# Designing a minibinder for a Desulfosarcina CULT domain protein

The target is a CULT domain-containing protein from Desulfosarcina, and the sequence shown may be just one domain of it.

Target: MTMNGTIAKGDGRGSLSFLPHPVVYLFRPDPKPETTGGEPVGDPEDRTVAATRPVIVCRQCLHEITSHDQRKEVNGAHVHSFANPEGIIFEIACYREAWGCGYLGPSSPEFTWFAGYVWRIGVCANCHVHLGWRFSAPDGHFFHGLITSRLMSTGG

Starting minibinder: MSDSNAEARELLREILRERFERALGAEDAARVTDEDLDLIAEALLREGPVSDRAAARRLVKNFFTIAVDVGEPKEDFIEFARAEVERLRR

The two are predicted to dock like this:
């Protein structure tokens, strides 16, 4: 439940050393991990009733990022609003798998919005626009917090 | 071709200088060296081809968007960039 604003400095190093290093990550991006993909498509009859197996694409380049069957509730909600350290508000939607994302840099606990999770920068694997973050916990649980204004749903 | 890469690199350096100046002001942006700009431009050329000024501006925009979205203070951006560039060139 503690998602905002009260995270103390992580480890007491100087303020510059604990901040994300986006310039470095652009210089040497990690290879994007290949995921197993989402499998939970429901039973076959549900596909026809839902009428849509819409995908969620990058708004900038239309690259397929994830799908609605990957929607996940985290801390009781699918959609969250958070501020970054500079006070910019992001509306993010949570998804389990996001096969269209690539990732930059290492995982970081700094200023995480989800207690117990470290985050990695997530970008569109095709056009590299920042789409959000992958959050991972030590027990193997993970999800993606994706910026809703940078996505578009198709179908539906 | 090497000529088109040289043009692309120069476009990227020019646009990077402009964006650092806009973000930090001319005095602080002057602390970004030509070597820093070259390294950043090389990294951006790996992201995609630069066929014109609009493409160069999009690559530089994506570069700065990540820093903004993760909350990098503008006055700290050069220091992080310099430190990592120096470490990588060692």
């Amino acid at each position: 439940m503690t998602m905002n604003g009260t995270i103390a400095k992580g480890d007491g190093r100087g303020s510059l050393s604990f901040l994300p290093h986006p310039v470095v990550y652009l210089f040497r991006p990690d290879p994007k991990p290949e995921t197993t993909g989402g499998e939970p498509v429901g039973d076959p009859e549900d596909r026809t009733v839902a009428a849509t197996r819409p995908v969620i694409v990058c708004r900038q380049c239309l690259h397929e990022i994830t799908s609605h069957d990957q929607r996940k509730e985290v801390n009781g909600a699918h959609v969250h609003s958070f501020a970054n350290p500079e006070g910019i508000i992001f509306e993010i939607a949570c998804y389990r798998e996001a096969w269209g994302c690539g990732y930059l840099g290492p995982s970081s606990p700094e200023f995480t919005w989800f207690a117990g999770y470290v985050w990695r920068i997530g970008v569109c694997a095709n056009c590299h626009v920042h789409l959000g973050w992958r959050f991972s916990a030590p027990d193997g649980h993970f999800f993606h917090g994706l910026i809703t204004s940078r996505l578009m749903s198709t179908g539906g | 071709m090497s000529d088109s890469n040289a043009e692309a690199r120069e476009l990227l350096r020019e646009i990077l200088r402009e964006r650092f100046e806009r973000a930090l002001g001319a005095e602080d942006a002057a602390r970004v060296t030509d070597e820093d700009l070259d390294l950043i431009a090389e990294a951006l050329l790996r992201e995609g081809p630069v066929s014109d000024r609009a493409a160069a501006r999009r690559l530089v925009k994506n570069f700065f968007t990540i820093a903004v979205d993760v909350g990098e203070p503008k006055e700290d951006f050069i220091e992080f960039a310099r430190a990592e560039v120096e470490r990588l060139r060692r």

All structures and binding calls here come from prediction, and none was measured.

## Helix 3 and the Gly71 loop

The first mutant changed the binder's Arg46 to Leu and Glu47 to Met, and the predicted call was better than the starting design. Glu47 had made a hydrogen bond to target His128, which Met47 only grazed, and position 46 had no consistent contact before or after. The binder repositioned, bringing Asn62 against target His128 and Ile66 against target Ile121, while its Glu84 left target Val24. The gain may have come from that new seating, though neither edit could be credited alone. This mutant became the reference, the design to beat.

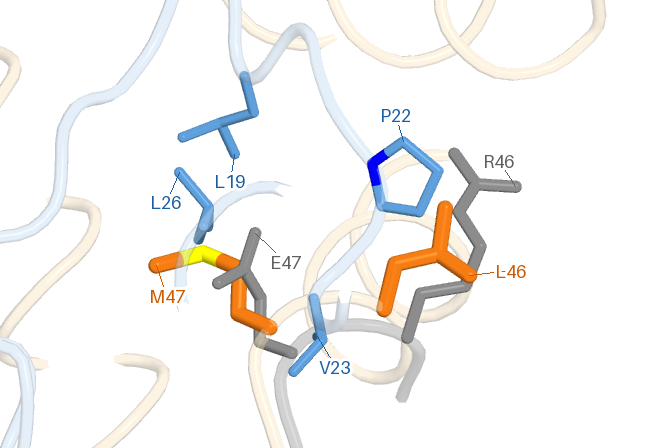
Arg46 to Leu and Glu47 to Met near target Leu19, Pro22, Val23 and Leu26, with old side chains gray, new ones orange and target residues blue. The close-ups each come from a single predicted structure, whose polar contacts are dashed; the text counts only contacts that most of the models share.

A mutant combining Gly71 to Trp with Asp76 to Asn was predicted to lower affinity. Gly71, in a binder loop, had brushed target Asn84, Pro85 and Glu86, while Asp76 on helix 5 had no regular partner. The mutant could not be placed reliably on the target. Tryptophan may have crowded the loop, but the edits were not separated.

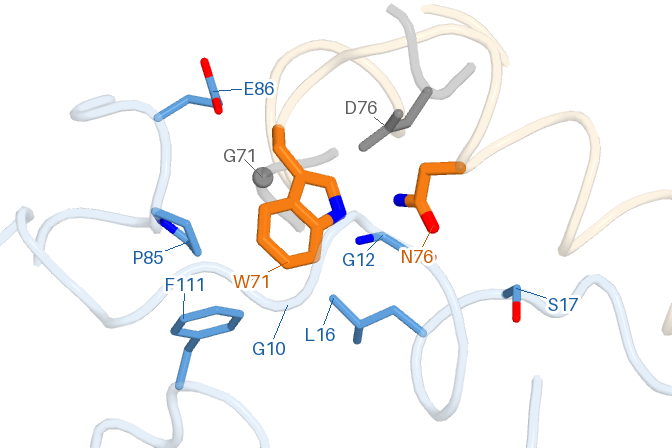
Gly71 to Trp and Asp76 to Asn, laid onto the reference pose near target Leu16, Pro85 and Glu86.

## Along helix 4

With Ala43 to Asn and Ile66 to Lys, binding was expected to fall far below the reference. Ala43, on helix 3, had no lasting contact, but Ile66 had rested against target Ile121 and His130. No trustworthy complex emerged. Burying a charged lysine against a greasy patch is costly and seems the likelier cause, although Asn43 may have contributed.

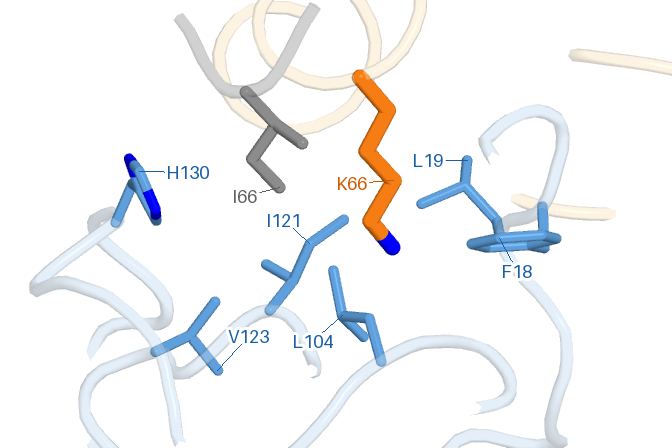
Ile66 to Lys, laid onto the reference pose near target Leu104, Ile121, Val123 and His130.

Changing Arg58 to His and Val70 to Thr gave sharply reduced binding in the model. Arg58 had only skimmed target Gln60 and Cys127, whereas Val70 had nestled against target Trp119 and Ile121. The mutant's placement was uncertain. Threonine has nearly valine's shape but replaces a methyl with a hydroxyl, plausibly a poor match for those nonpolar neighbors. The histidine's share remained unknown.

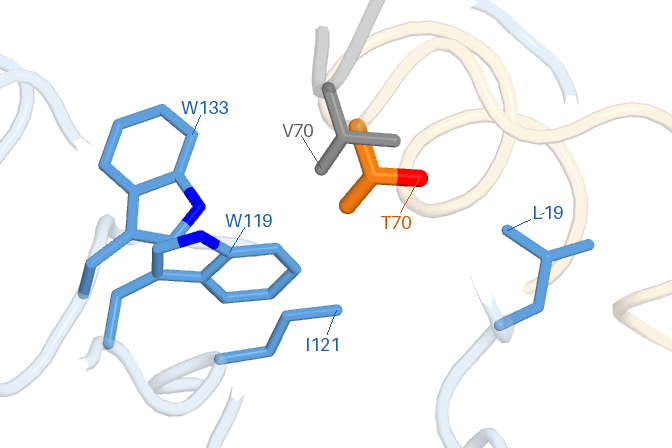
Val70 to Thr beside target Leu19, Trp119, Ile121 and Trp133.

For Asn62 to Tyr, predicted affinity was far lower than the reference's. Asn62 had hydrogen-bonded to the backbone of target Cys127 and His128 and lain against His128 and Val129. With tyrosine, no dependable binding arrangement was found. A compact amide can reach backbone groups at close range, a job the long aromatic side chain probably could not do.

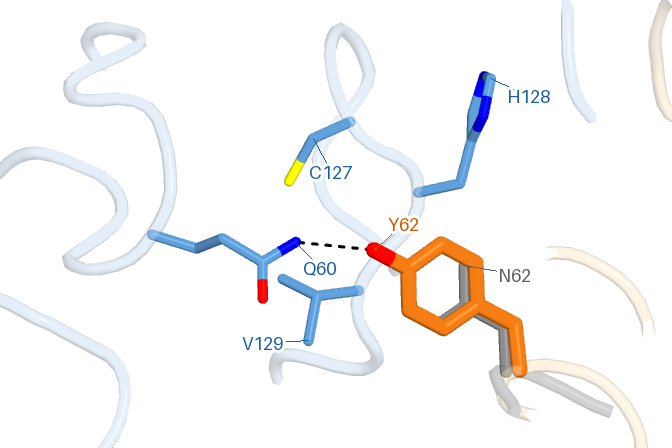
Asn62 to Tyr beside target Cys127, His128 and Val129.

Lys61 to Pro drew a computed call of worse. Neither residue kept up contact with the target, yet the binder moved. Proline lacks the backbone hydrogen that helices rely on, so it may have distorted helix 4 right next to Asn62.

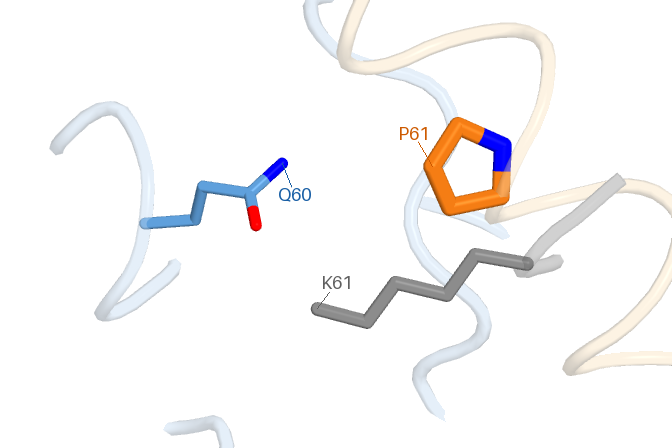
Lys61 to Pro near target Gln60.

Asp69 to Ser was classed as strongly affinity-lowering in the prediction. Asp69 had formed a salt bridge with target Arg150, a hydrogen bond to His130 and a backbone hydrogen bond to Asn84, while pressing against Phe90 and His130. The serine mutant had no convincing docked structure. Serine is shorter and uncharged, so it presumably could not maintain this network. The reference still carried only Leu46 and Met47.

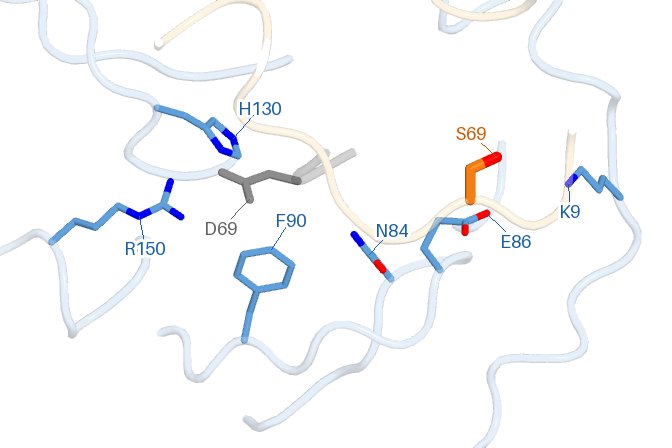
Asp69 to Ser, laid onto the reference pose near target Asn84, Phe90, His130 and Arg150.

## Helix 5 and nearby positions

Once the binder's Glu84 was changed to Thr, binding was expected to rise above the reference. The glutamate had no stable partner, but threonine settled against target Leu104 as the binder shifted. A small, uncharged side chain with a methyl group likely suited that leucine better than a carboxylate did. Thr84 joined the reference.

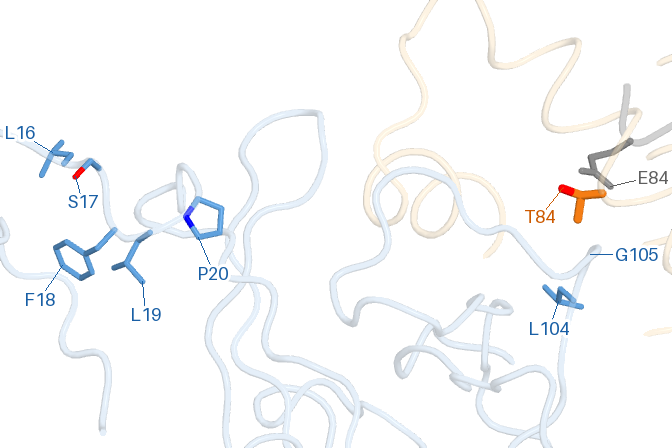
Glu84 to Thr near target Leu19, Leu104 and Gly105.

The Glu75 to Ser mutant showed reduced binding in the model. The binder's position changed, but neither side chain engaged the target consistently, so the contacts did not explain the loss.

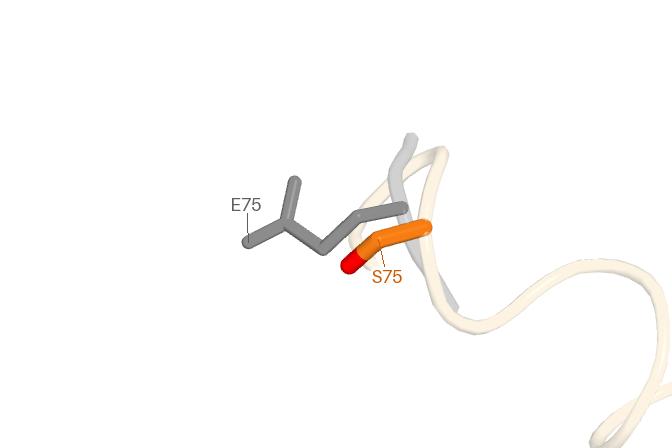
Glu75 to Ser, with no target residue close enough to be drawn.

For Asp76 to Gln, computed affinity also came out lower than the reference's. The binder again shifted, with no persistent contact from either residue to account for the result.

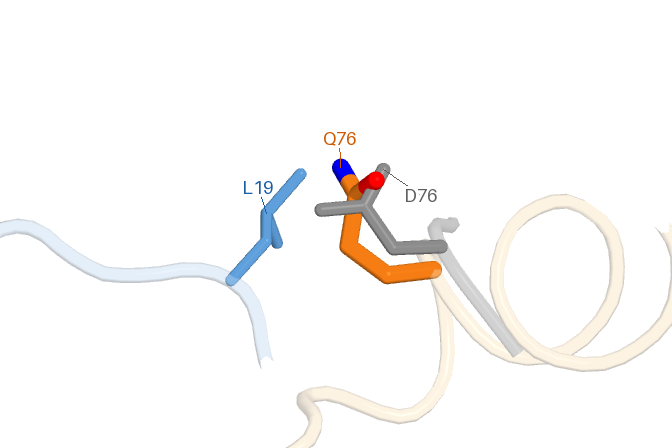
Asp76 to Gln near target Leu19.

For Met47 to Val together with Gly71 to Asp, the predicted call was far worse. In the current reference, Met47 on helix 3 lay against target Leu104 and His128 and made a backbone hydrogen bond to His128, while Gly71 still skirted target Asn84, Pro85 and Glu86. The mutant could not be docked with any certainty. Valine may have lacked methionine's reach, or aspartate may have been repelled by target Glu86. Both mutants that replaced Gly71 lost ground, but each carried another edit.

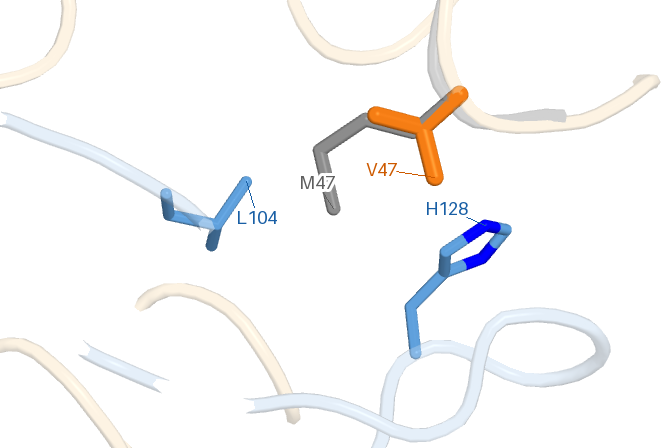
Met47 to Val, laid onto the reference pose beside target Leu104 and His128.

Glu72 to Ile was predicted to enhance affinity. This loop glutamate had lightly touched target Glu86, whereas isoleucine found no regular contact in the adjusted complex. Removing a negative charge near another may have helped, since no new packing accounted for the gain. Ile72 was carried forward.

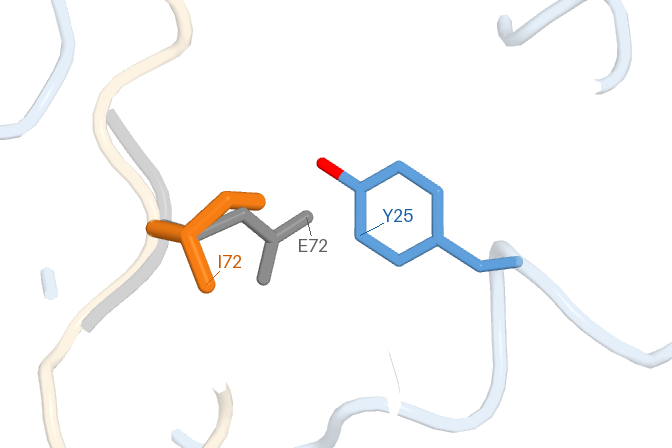
Glu72 to Ile near target Tyr25.

With Asp76 to Gln and Arg87 to Trp combined, binding was expected to increase over the reference. Position 76 again made no sustained contact. Arg87 had leaned on target Pro106, with its positive charge close to target Arg120. Trp87 removed that charge and spread across target Leu26, Tyr103, Leu104, Gly105 and Pro106. The binder shifted, and its Ile66 also reached target Leu104.

A broad, flat ring plausibly suited this largely nonpolar surface. Gln76 alone had hurt an earlier reference, which pointed toward the tryptophan, although Trp87 was never tried by itself. Both edits entered the reference.

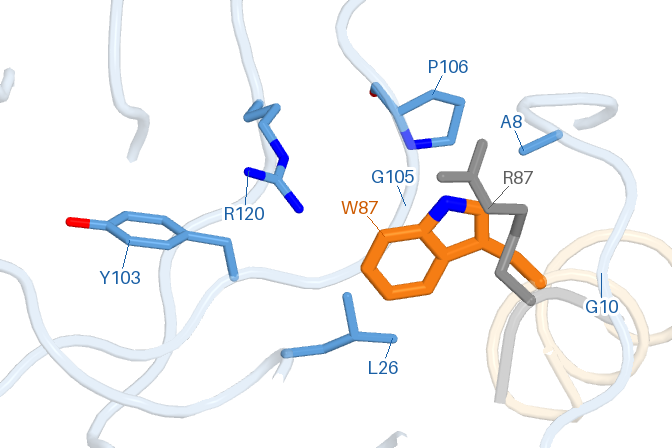
Arg87 to Trp near target Leu26, Tyr103, Gly105, Pro106 and Arg120.

The mutant pairing Pro49 to Met with Gln76 to Tyr showed weaker modelled binding. Loop position 49 had no enduring contact either way. Tyr76, unlike the glutamine, met target Leu19 and His21, and the binder moved. Those added contacts did not explain the decline, and losing the proline's rigidity may have outweighed them.

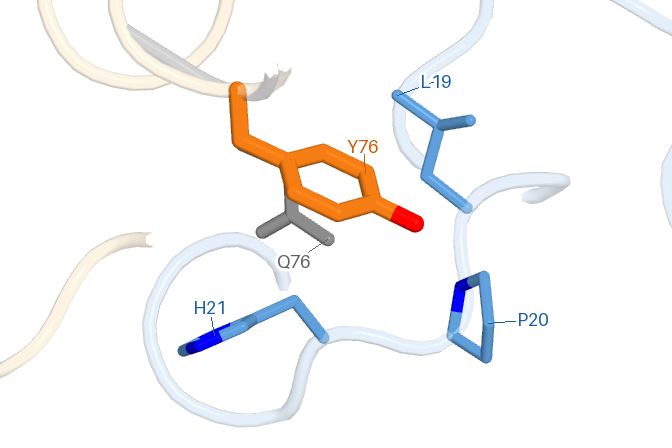
Gln76 to Tyr beside target Leu19, Pro20 and His21.

## Helix 4 beside target Asn84

For Val68 to Arg, predicted affinity was far lower than the reference's. Arginine preserved valine's backbone hydrogen bond to target Asn84 and added contact with target Ile88, but it brought a positive charge near target Arg150. The binder shifted, and its Thr84 lost touch with target Leu104. Repulsion near the arginine that Asp69 paired with was a plausible cause, and Val68 stayed.

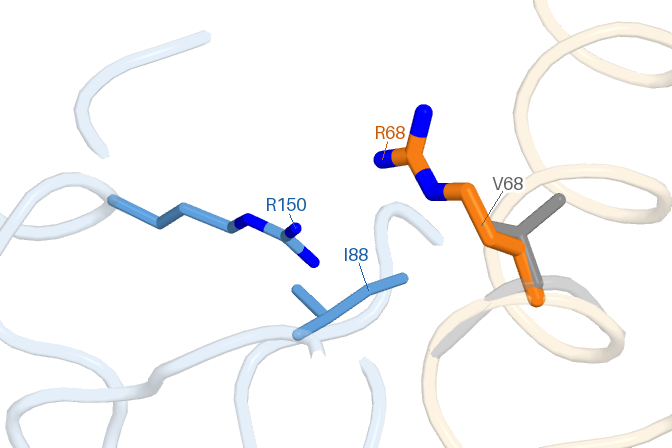
Val68 to Arg near target Ile88 and Arg150.

## The assembled interface

The best design overall carried Arg46 to Leu, Glu47 to Met, Glu72 to Ile, Asp76 to Gln, Glu84 to Thr and Arg87 to Trp. It was predicted to bind far better than the starting design, with a confidently modelled interface.

Final minibinder: MSDSNAEARELLREILRERFERALGAEDAARVTDEDLDLIAEALLLMGPVSDRAAARRLVKNFFTIAVDVGIPKEQFIEFARATVEWLRR

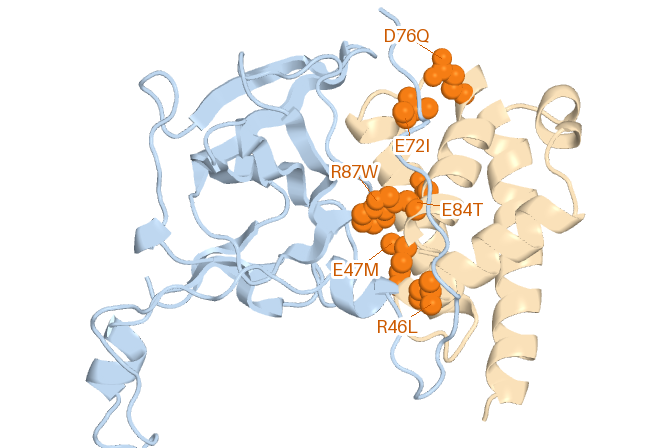
The whole final complex, with the target pale blue, the binder pale orange and side chains that differ from the start as orange spheres.

## What this target wants

The predictions favor a helix 4 that combines precise polar contacts with nonpolar packing. On the polar side, that means a compact amide at binder position 62 for the backbone around target Cys127, and an aspartate at 69 for target His130 and Arg150. The backbone at 68 and 69 hydrogen-bonds to target Asn84. Ile66 and Val70 supply hydrophobic side chains for the patch around target Ile121, though both were tested only alongside other edits.

On the flanking helices, the predictions favor uncharged, mostly nonpolar residues. Binder Leu46 meets target Val23, Met47 meets Phe27 and His128, and Leu88 meets Val23 and Leu104. A small threonine at 84 suits target Leu104, and a large aromatic at 87 covers Leu26 and Tyr103 through Pro106.

The predictions argue against positive charge near target Arg150, proline within helix 4, a bulky ring at 62 and a short, neutral residue at 69. More tentatively, they discourage like charges near target Arg120 or Glu86, polar residues at 66 or 70, and replacing Gly71. Even positions without lasting contacts, such as 75 and 76, changed the computed outcome, so they should not be assumed free to vary.